Target, elongation factor 1-beta from a Thermoplasmata archaeon: MGEVVALIRVMPKDILDEAGMEKLKSRIEGRIKEPARLERMEVKDIAFGIKAINVTVVVPDAAGGADLVAESLSKIDEVESAEVVDVGRL

Starting nanobody, numbered sequentially along the chain: QVQLQESGGGLVQAGGSLRLSCAASGSISSNAIMGWYRQAPGKEREFVAGIFGERLTNYADSVKGRFTISRDNDTVYLQMNSLKPEDTAVYYCAAVPLDGPYDSIDDAYWGQGTQVTVSS

Structure prediction before any mutation:
Amino acid sequence: MGEVVALIRVMPKDILDEAGMEKLKSRIEGRIKEPARLERMEVKDIAFGIKAINVTVVVPDAAGGADLVAESLSKIDEVESAEVVDVGRL
Amino acid sequence: QVQLQESGGGLVQAGGSLRLSCAASGSISSNAIMGWYRQAPGKEREFVAGIFGERLTNYADSVKGRFTISRDNDTVYLQMNSLKPEDTAVYYCAAVPLDGPYDSIDDAYWGQGTQVTVSS
């Protein structure tokens, strides 16, 4: 049974300083539970000084697993949106 | 095709106000990051303000407290108060789609620009 690697773009609700960004990363990490696993988080400057957190997860390729992780992340109070933007099979 | 159309530019005395609008035509994601750059004659284009969603906003230090960016669906606004002669420039609207791989200013759609002239 295959796994997929998914890239989830997380957009915060407000501009965060370094401490706020680290706090948000910690909350993201705490929301990712088996069968998903967190592989990477990377802060990306997009435009206008607005940043995203690119979250790379590995999930089983079943029943919209990546979408379920994105939905969970979108429920974090500080998160404006969380969207799966790429997937690939392992 | 996405096209952005700016409006609201013009000539205004120092201390005055203008409100710029930028309307998107065509299909653009409601999750696009939108904002404004400006370019004065002989200068490089510079960041002014940007917005994502309802309240994720950022401003250049030179305009903070005087300019306010806001958004109504596919239309973004720039309220410019306490205008100064150094605010004279062509103002460009830009939109980064955030649709799949499009996630940088290099992927932006740009408007044609609207002239703002502030006289003393």

Every structure here, and every gain, loss or tie in binding, is a computed estimate rather than a measurement.

## Variant 1: p.Ile105Glu

Ile105, in the binder's CDR3, made a backbone-to-backbone hydrogen bond with target Ile46 and rested against target Ala47. In the prediction, p.Ile105Glu looked neither better nor worse than its parent, the starting design, which was kept. Glutamate preserved both contacts, although binder Asp103 lost its salt bridge to target Lys44. A main-chain bond can survive a side-chain swap, which probably explains the tolerance.

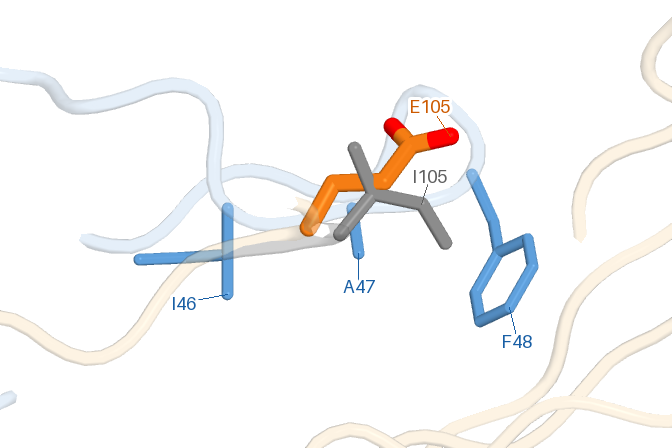
Close-up of p.Ile105Glu by target Ile46, Ala47 and Phe48, with the old side chain gray, the new one orange and target residues blue. Only one of the repeated predictions is pictured each time, with dashes for its possible hydrogen bonds; only those that persist from model to model count as bonds in the text.

## Variant 2: p.Ile33Asp

Ile33, in CDR1, lay against target Ile46, Phe48 and Ile50. In silico, the affinity of p.Ile33Asp fell far below the parent's, and it was dropped. No reliable complex could be modelled. Burying a carboxylate among hydrophobic side chains strips away its water without offering a polar partner, a likely cause of the loss.

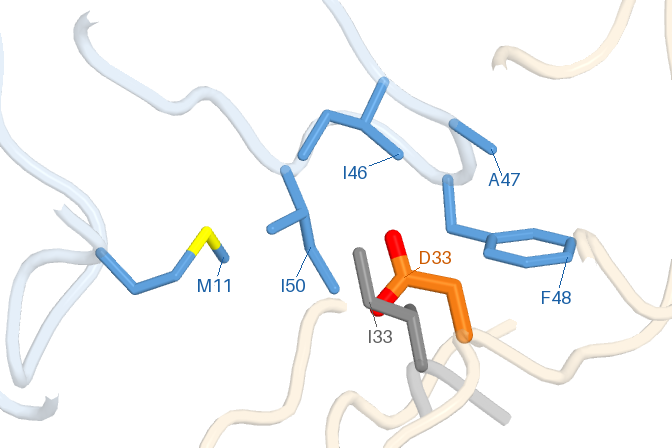
Position 33 in p.Ile33Asp, with target Met11, Ile46, Phe48 and Ile50.

## Variant 3: p.Gly35His/p.Phe52Arg/p.Leu98Gly/p.Ser104Asn

Binder Gly35 and Ser104 only grazed target Phe48 and Ile46, respectively. Phe52 contacted target Met11 and Glu80, while Leu98 touched target Arg9, Met11 and Ile46 and made a backbone hydrogen bond to Arg9. The combination was predicted to be highly detrimental to binding and was discarded. It gave no credible pose. Removing two hydrophobic side chains around Met11 may have contributed, but no substitution could be singled out.

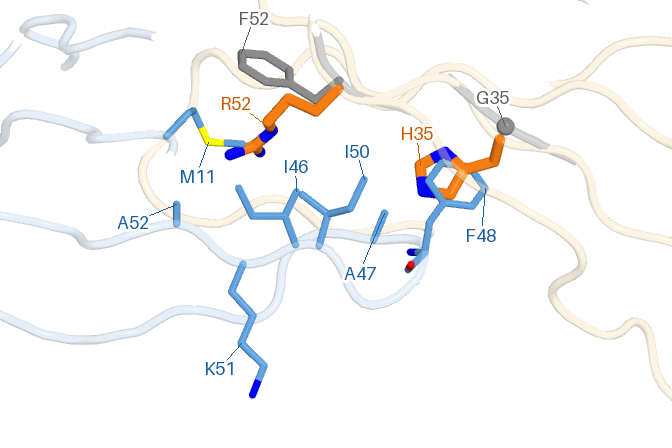
The p.Phe52Arg and p.Gly35His substitutions laid onto the parent's pose, near target Met11, Phe48 and Ile50.

## Variant 4: p.Ile51Pro

Ile51, in CDR2, was in marginal contact with target Ile50. The modelled p.Ile51Pro variant looked like a worse binder, so the parent stayed. Pro51 and other binder residues gained contacts with target Phe48, but binder Ile33 lost target Ile46 and Ile50, and Phe52 lost target Met11. Proline restricts the backbone and lacks an amide hydrogen, so it may have shifted the neighboring side chains out of place.

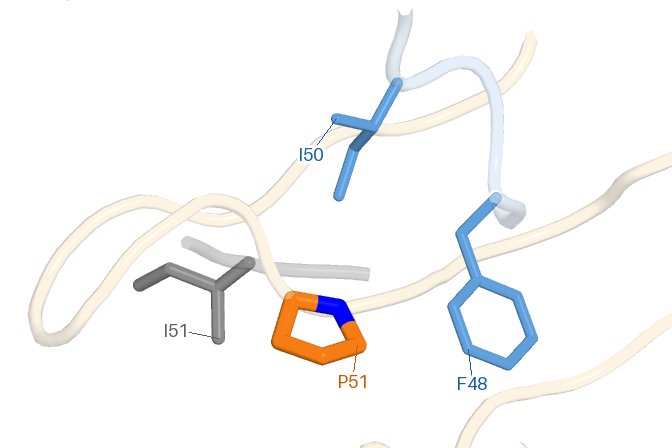
The p.Ile51Pro site beside target Phe48 and Ile50.

## Variant 5: p.Asn58Lys

Asn58, in CDR2, touched target Ile15 and hydrogen-bonded to the backbone of target Phe48. Computed affinity declined with p.Asn58Lys, which was not kept. Lysine met target Gly49 instead, and the backbone bond between binder Ile105 and target Ile46 also disappeared. Asparagine's short amide seems suited to a main-chain partner that the longer, charged lysine could not engage.

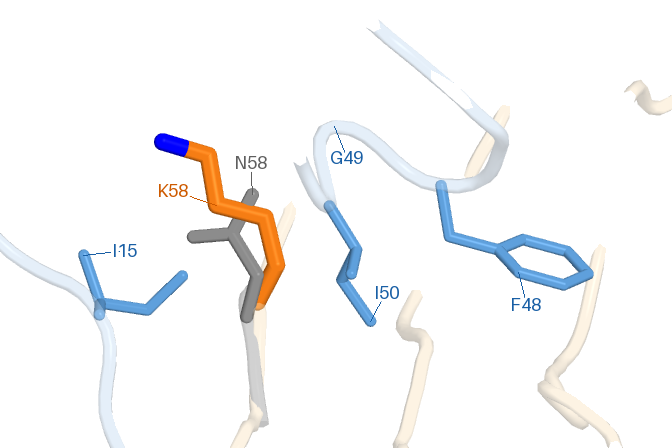
Close-up of p.Asn58Lys with target Ile15, Phe48, Gly49 and Ile50.

## Variant 6: p.Tyr102Phe

Tyr102, in CDR3, only brushed target Arg9. Applied to this binder, p.Tyr102Phe was predicted to be neutral, and the parent was retained. Phe102 made a backbone hydrogen bond to Arg9 without any evident benefit. The tyrosine hydroxyl apparently contributed little.

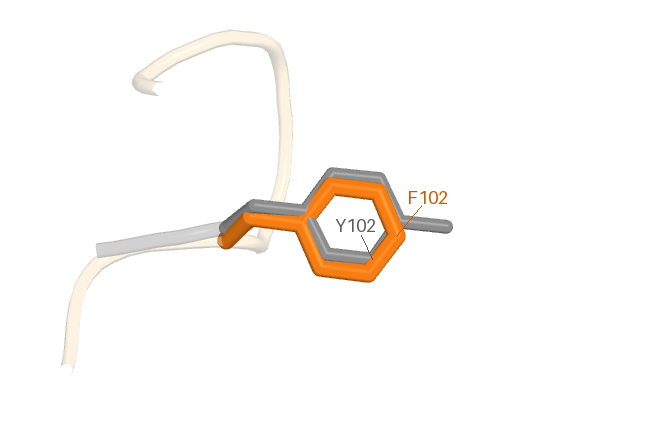
The p.Tyr102Phe site, with no target residue close enough to be drawn.

## Variant 7: p.Phe52Leu

Phe52, in CDR2, leaned on target Met11 and Glu80. The p.Phe52Leu variant looked about as good as the parent in the model and did not replace it. The smaller leucine only skimmed target Met11 and Ile50, and binder Leu56 lost target Pro12 and Ile50, while Asp103 moved against target Arg9. The tie suggests that the aromatic ring was not essential.

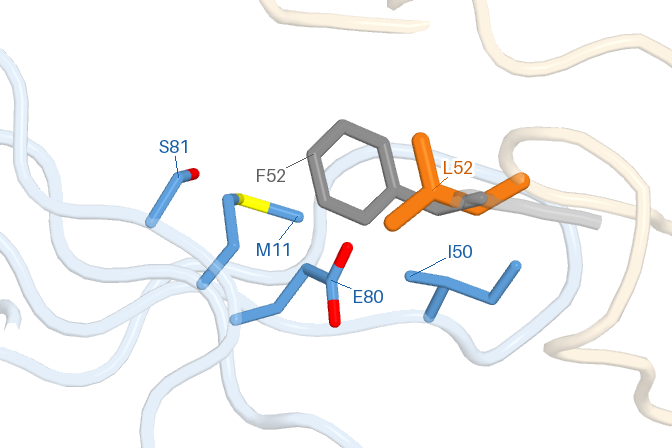
Position 52 in p.Phe52Leu, near target Met11, Ile50, Glu80 and Ser81.

## Variant 8: p.Ala94Val

Ala94, at the base of CDR3, just reached target Phe48. In silico, the affinity of p.Ala94Val was on par with the parent's, so alanine stayed. Valine made fuller contact with the ring. Binder Ile33, Tyr37 and Phe47 already surrounded Phe48, perhaps leaving little to gain.

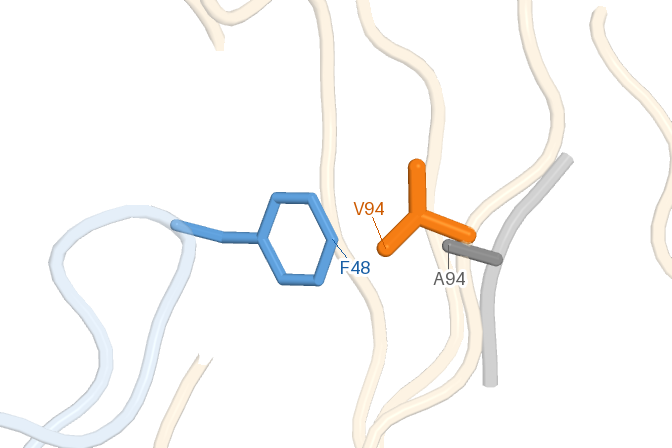
The p.Ala94Val substitution next to target Phe48.

## Variant 9: p.Gly50Met/p.Leu98Arg/p.Asp103Glu/p.Ser104Tyr

Binder Gly50 lightly touched target Phe48 and Ile50, as Ser104 did target Ile46. Leu98 engaged target Arg9, Met11 and Ile46, and Asp103 formed salt bridges with target Arg9 and Lys44. The set was predicted to harm binding severely and was abandoned. No dependable pose emerged. Every replacement was larger, and Arg98 would bring a positive charge near Arg9, so crowding and repulsion are both plausible, though neither was isolated.

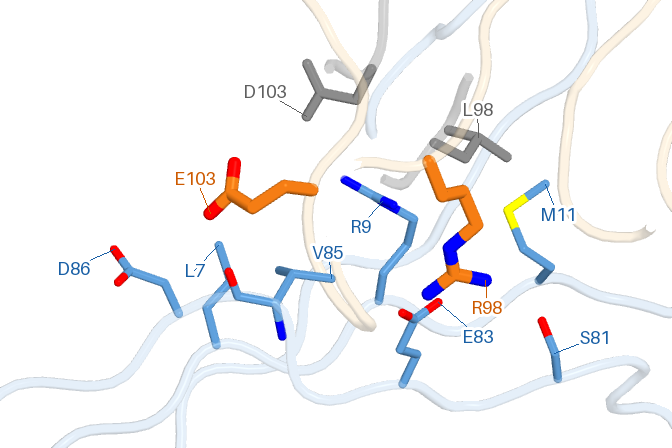
The p.Leu98Arg and p.Asp103Glu substitutions superimposed on the parent's pose, with target Arg9, Met11, Glu83 and Asp86.

## Variant 10: p.Ile33Leu

Binder Ile33 occupied the hydrophobic patch formed by target Ile46, Phe48 and Ile50. The p.Ile33Leu variant looked like a better binder in the prediction and became the parent. Leucine kept those contacts and added target Ala47. It has the same size and nonpolar character as isoleucine but branches farther from the backbone, which probably matched the patch more closely.

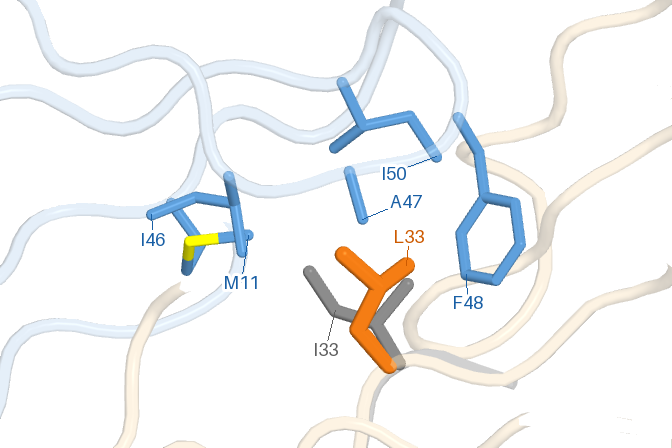
Close-up of p.Ile33Leu among target Ile46, Ala47, Phe48 and Ile50.

## Variant 11: p.Leu33Tyr

The parent's Leu33 touched target Ile46, Ala47, Phe48 and Ile50. Computed affinity dropped sharply with p.Leu33Tyr, so leucine was kept. The variant could not be placed on the target with confidence. A rigid ring tipped with a hydroxyl was probably too bulky here. Together with the aspartate result, this pointed to a need for a medium-sized aliphatic residue.

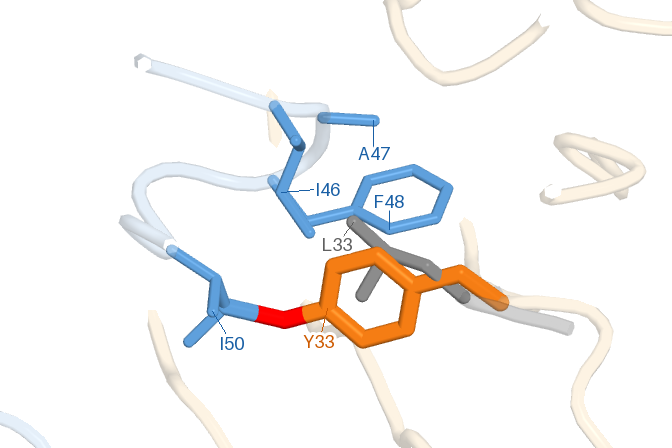
The p.Leu33Tyr site with target Ile46, Ala47, Phe48 and Ile50.

## Variant 12: p.Leu33Met/p.Leu56Asp/p.Thr57Phe/p.Val96Phe

Binder Leu33 sat in the hydrophobic patch, and Leu56 spanned the target's Pro12–Ile15 loop and Ile50. Thr57 had slight contact with target Ile15, and Val96 with target Ile46 and Ala47. Together, the substitutions were predicted to be strongly detrimental, and none was carried forward.

Met33 touched target Met11, Phe48 and Ile50, Phe57 reached target Phe48 and Ile50, and Phe96 met target Arg9, Ile46 and Ala47. Asp56, however, had no lasting contact, and binder Phe52 and Leu98 lost some of their packing. Trading Leu56 for a carboxylate near target Asp14 is a reasonable suspect, but it was not tested alone.

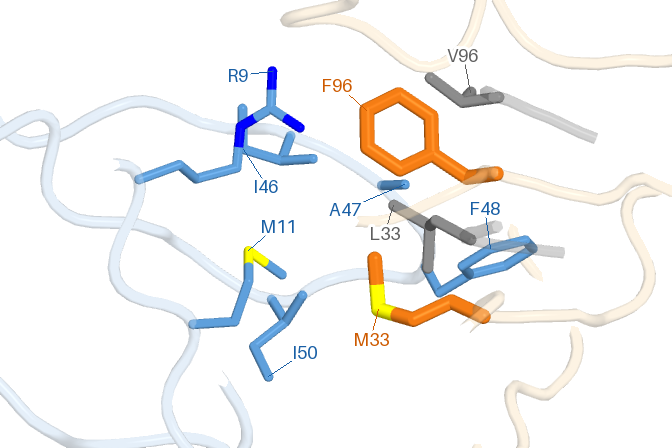
The p.Leu33Met and p.Val96Phe substitutions near target Arg9, Met11, Ile46, Phe48 and Ile50.

## Variant 13: p.Ile105Glu

This substitution returned on the Leu33 parent, where Ile105 still bonded to the backbone of target Ile46 and touched target Ala47. The modelled variant looked neither stronger nor weaker and was not adopted. Glu105 kept the backbone bond but lost Ala47, and binder Asp103 lost its salt bridges to target Arg9 and Lys44. The tie hinted that those bridges were worth little.

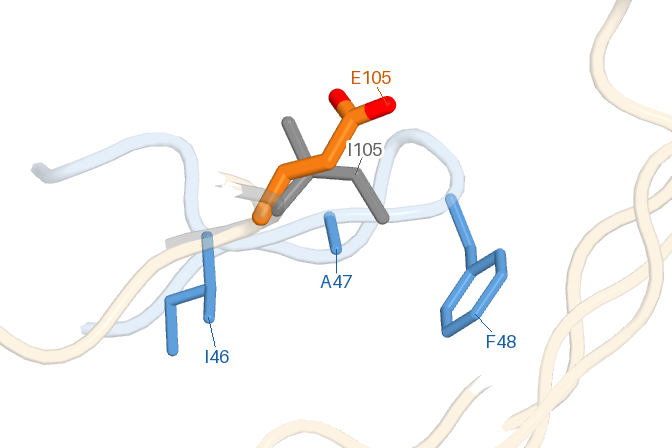
Position 105 in p.Ile105Glu, beside target Ile46, Ala47 and Phe48.

## Variant 14: p.Pro101Gly

Pro101, in CDR3, had no persistent contact with the target. In silico, p.Pro101Gly matched the parent's affinity, and proline remained. Glycine made no stable contact either, so the extra flexibility seemed to matter little at this position.

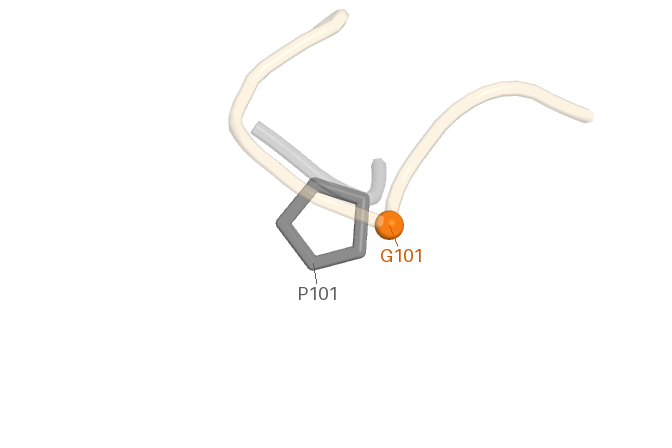
Close-up of p.Pro101Gly, with no target residue near enough to show.

## Variant 15: p.Asp103Ala

Asp103, in CDR3, paired with target Arg9 and Lys44 and also lay against the lysine. Applied to this parent, p.Asp103Ala was predicted to benefit binding and was carried forward. Ala103 touched target Ile46, which binder Leu98 released. Binder Pro101 gained a backbone hydrogen bond to Arg9 and contact with target Asp86, while Phe52 reached target Ser81. Surface salt bridges often scarcely repay the cost of shedding water, and removing the charge may have let the loop settle better.

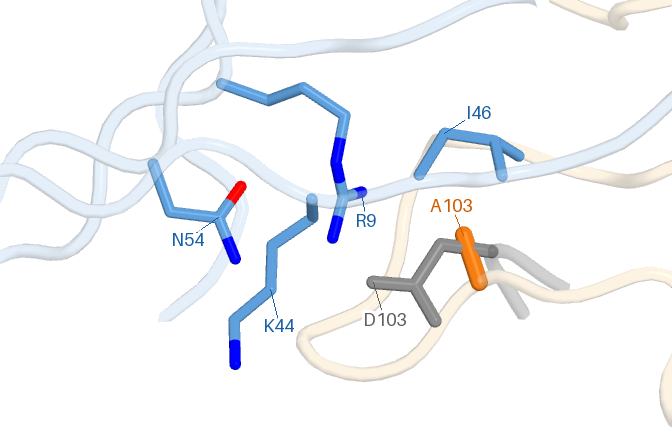
The p.Asp103Ala site with target Arg9, Lys44 and Ile46.

## Variant 16: p.Gly35Pro/p.Gly50Ser/p.Thr57Gly/p.Ala94Val

Binder Gly35, Gly50 and Ala94 all bordered target Phe48, with Gly50 also grazing target Ile50, and Thr57 brushed target Ile15. The variant looked like a far worse binder in the prediction and was set aside. It yielded no trustworthy complex. Since p.Ala94Val had been neutral on an earlier parent, suspicion fell on the others, which could have crowded Phe48 or disturbed the binder's backbone.

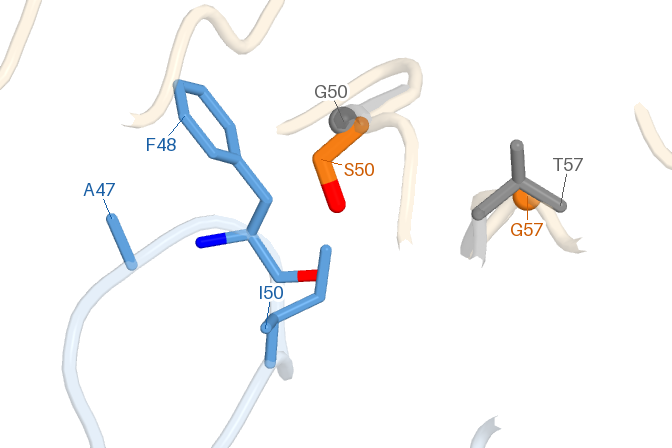
The p.Gly50Ser and p.Thr57Gly substitutions overlaid on the parent's pose, by target Ala47, Phe48 and Ile50.

## Variant 17: p.Glu54Pro/p.Pro97Asp/p.Asp99Leu/p.Gly100Ser

Binder Glu54 and Pro97 had no consistent target contacts. Asp99 skimmed target Arg9 and Val85, and Gly100 made a backbone hydrogen bond to Arg9. Computed affinity improved, and this variant became the parent.

Pro54 rested against target Glu80 and Leu99 against target Glu83. Ser100 kept the bond to Arg9, Asp97 stayed out of contact, and binder Val96 replaced Ala103 against target Ile46. Removing negative charges near the target's glutamates may have eased repulsion, but the gain could only be credited to the whole set.

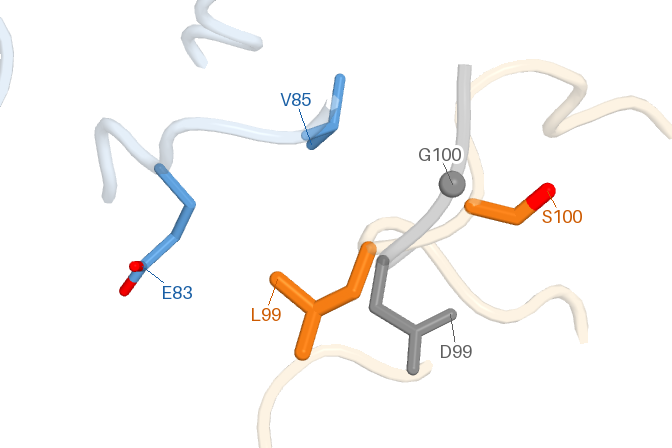
The p.Asp99Leu and p.Gly100Ser substitutions beside target Glu83 and Val85.

## Variant 18: p.Gly50Glu

Binder Gly50, in CDR2, made only glancing contact with target Phe48 and Ile50. The p.Gly50Glu substitution was predicted to weaken binding and was not kept. Glutamate pressed against target Ala47, Phe48 and Ile50, but binder Leu33 lost Ala47 and Phe48, and Leu56 lost target Pro12. A charged side chain had apparently displaced better hydrophobic packing. The multiple substitutions containing methionine or serine here also fit the idea that glycine leaves needed room.

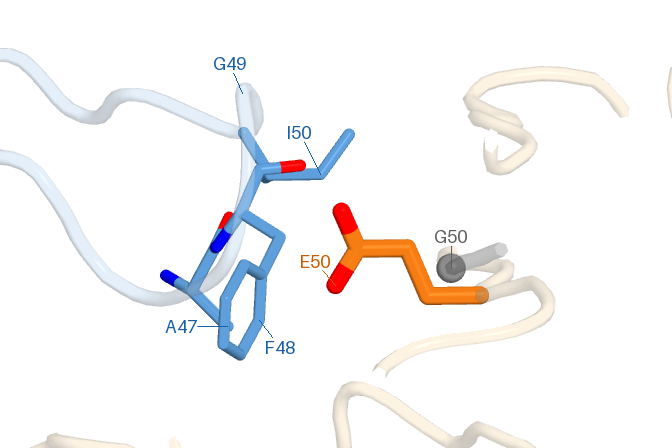
Close-up of p.Gly50Glu with target Ala47, Phe48, Gly49 and Ile50.

## What the predictions favor

The best design was variant 17, carrying p.Ile33Leu/p.Glu54Pro/p.Pro97Asp/p.Asp99Leu/p.Gly100Ser/p.Asp103Ala. It had a confidently modelled interface and was predicted to bind far better than the starting nanobody.

Its sequence: QVQLQESGGGLVQAGGSLRLSCAASGSISSNALMGWYRQAPGKEREFVAGIFGPRLTNYADSVKGRFTISRDNDTVYLQMNSLKPEDTAVYYCAAVDLLSPYASIDDAYWGQGTQVTVSS

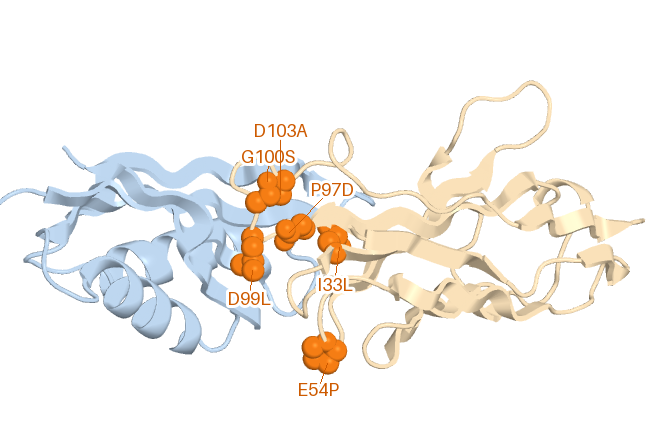
The final complex, with the target pale blue, the binder pale orange and side chains that differ from the start as orange spheres.

The predictions favor a close hydrophobic fit around target Ile46, Ala47, Phe48 and Ile50. On the binder, that means leucine at 33, supported by Tyr37, Phe47, Ala94 and Val96, with glycine at 50 and probably 35 to leave space. In CDR2, the modelled interface relies on Leu56 along the target's Pro12–Ile15 loop, Arg55 paired with target Asp14, and the Asn58 amide bonded to the backbone of Phe48. Either phenylalanine or leucine serves at 52, near target Met11.

In CDR3, the favored arrangement has Leu98 against target Arg9 and Met11, and main-chain hydrogen bonds from residues 98, 100 and 101 to Arg9 and from 105 to Ile46. Alanine is preferred to aspartate at 103, despite the lost salt bridges. Nonpolar residues at 54 and 99 appear to suit the area around target Glu80 and Glu83, although they were only tested as part of a set.

The predictions argue against aspartate or tyrosine at binder position 33, proline at 51, lysine at 58, and any added charge or bulk that displaces the packing around target Phe48.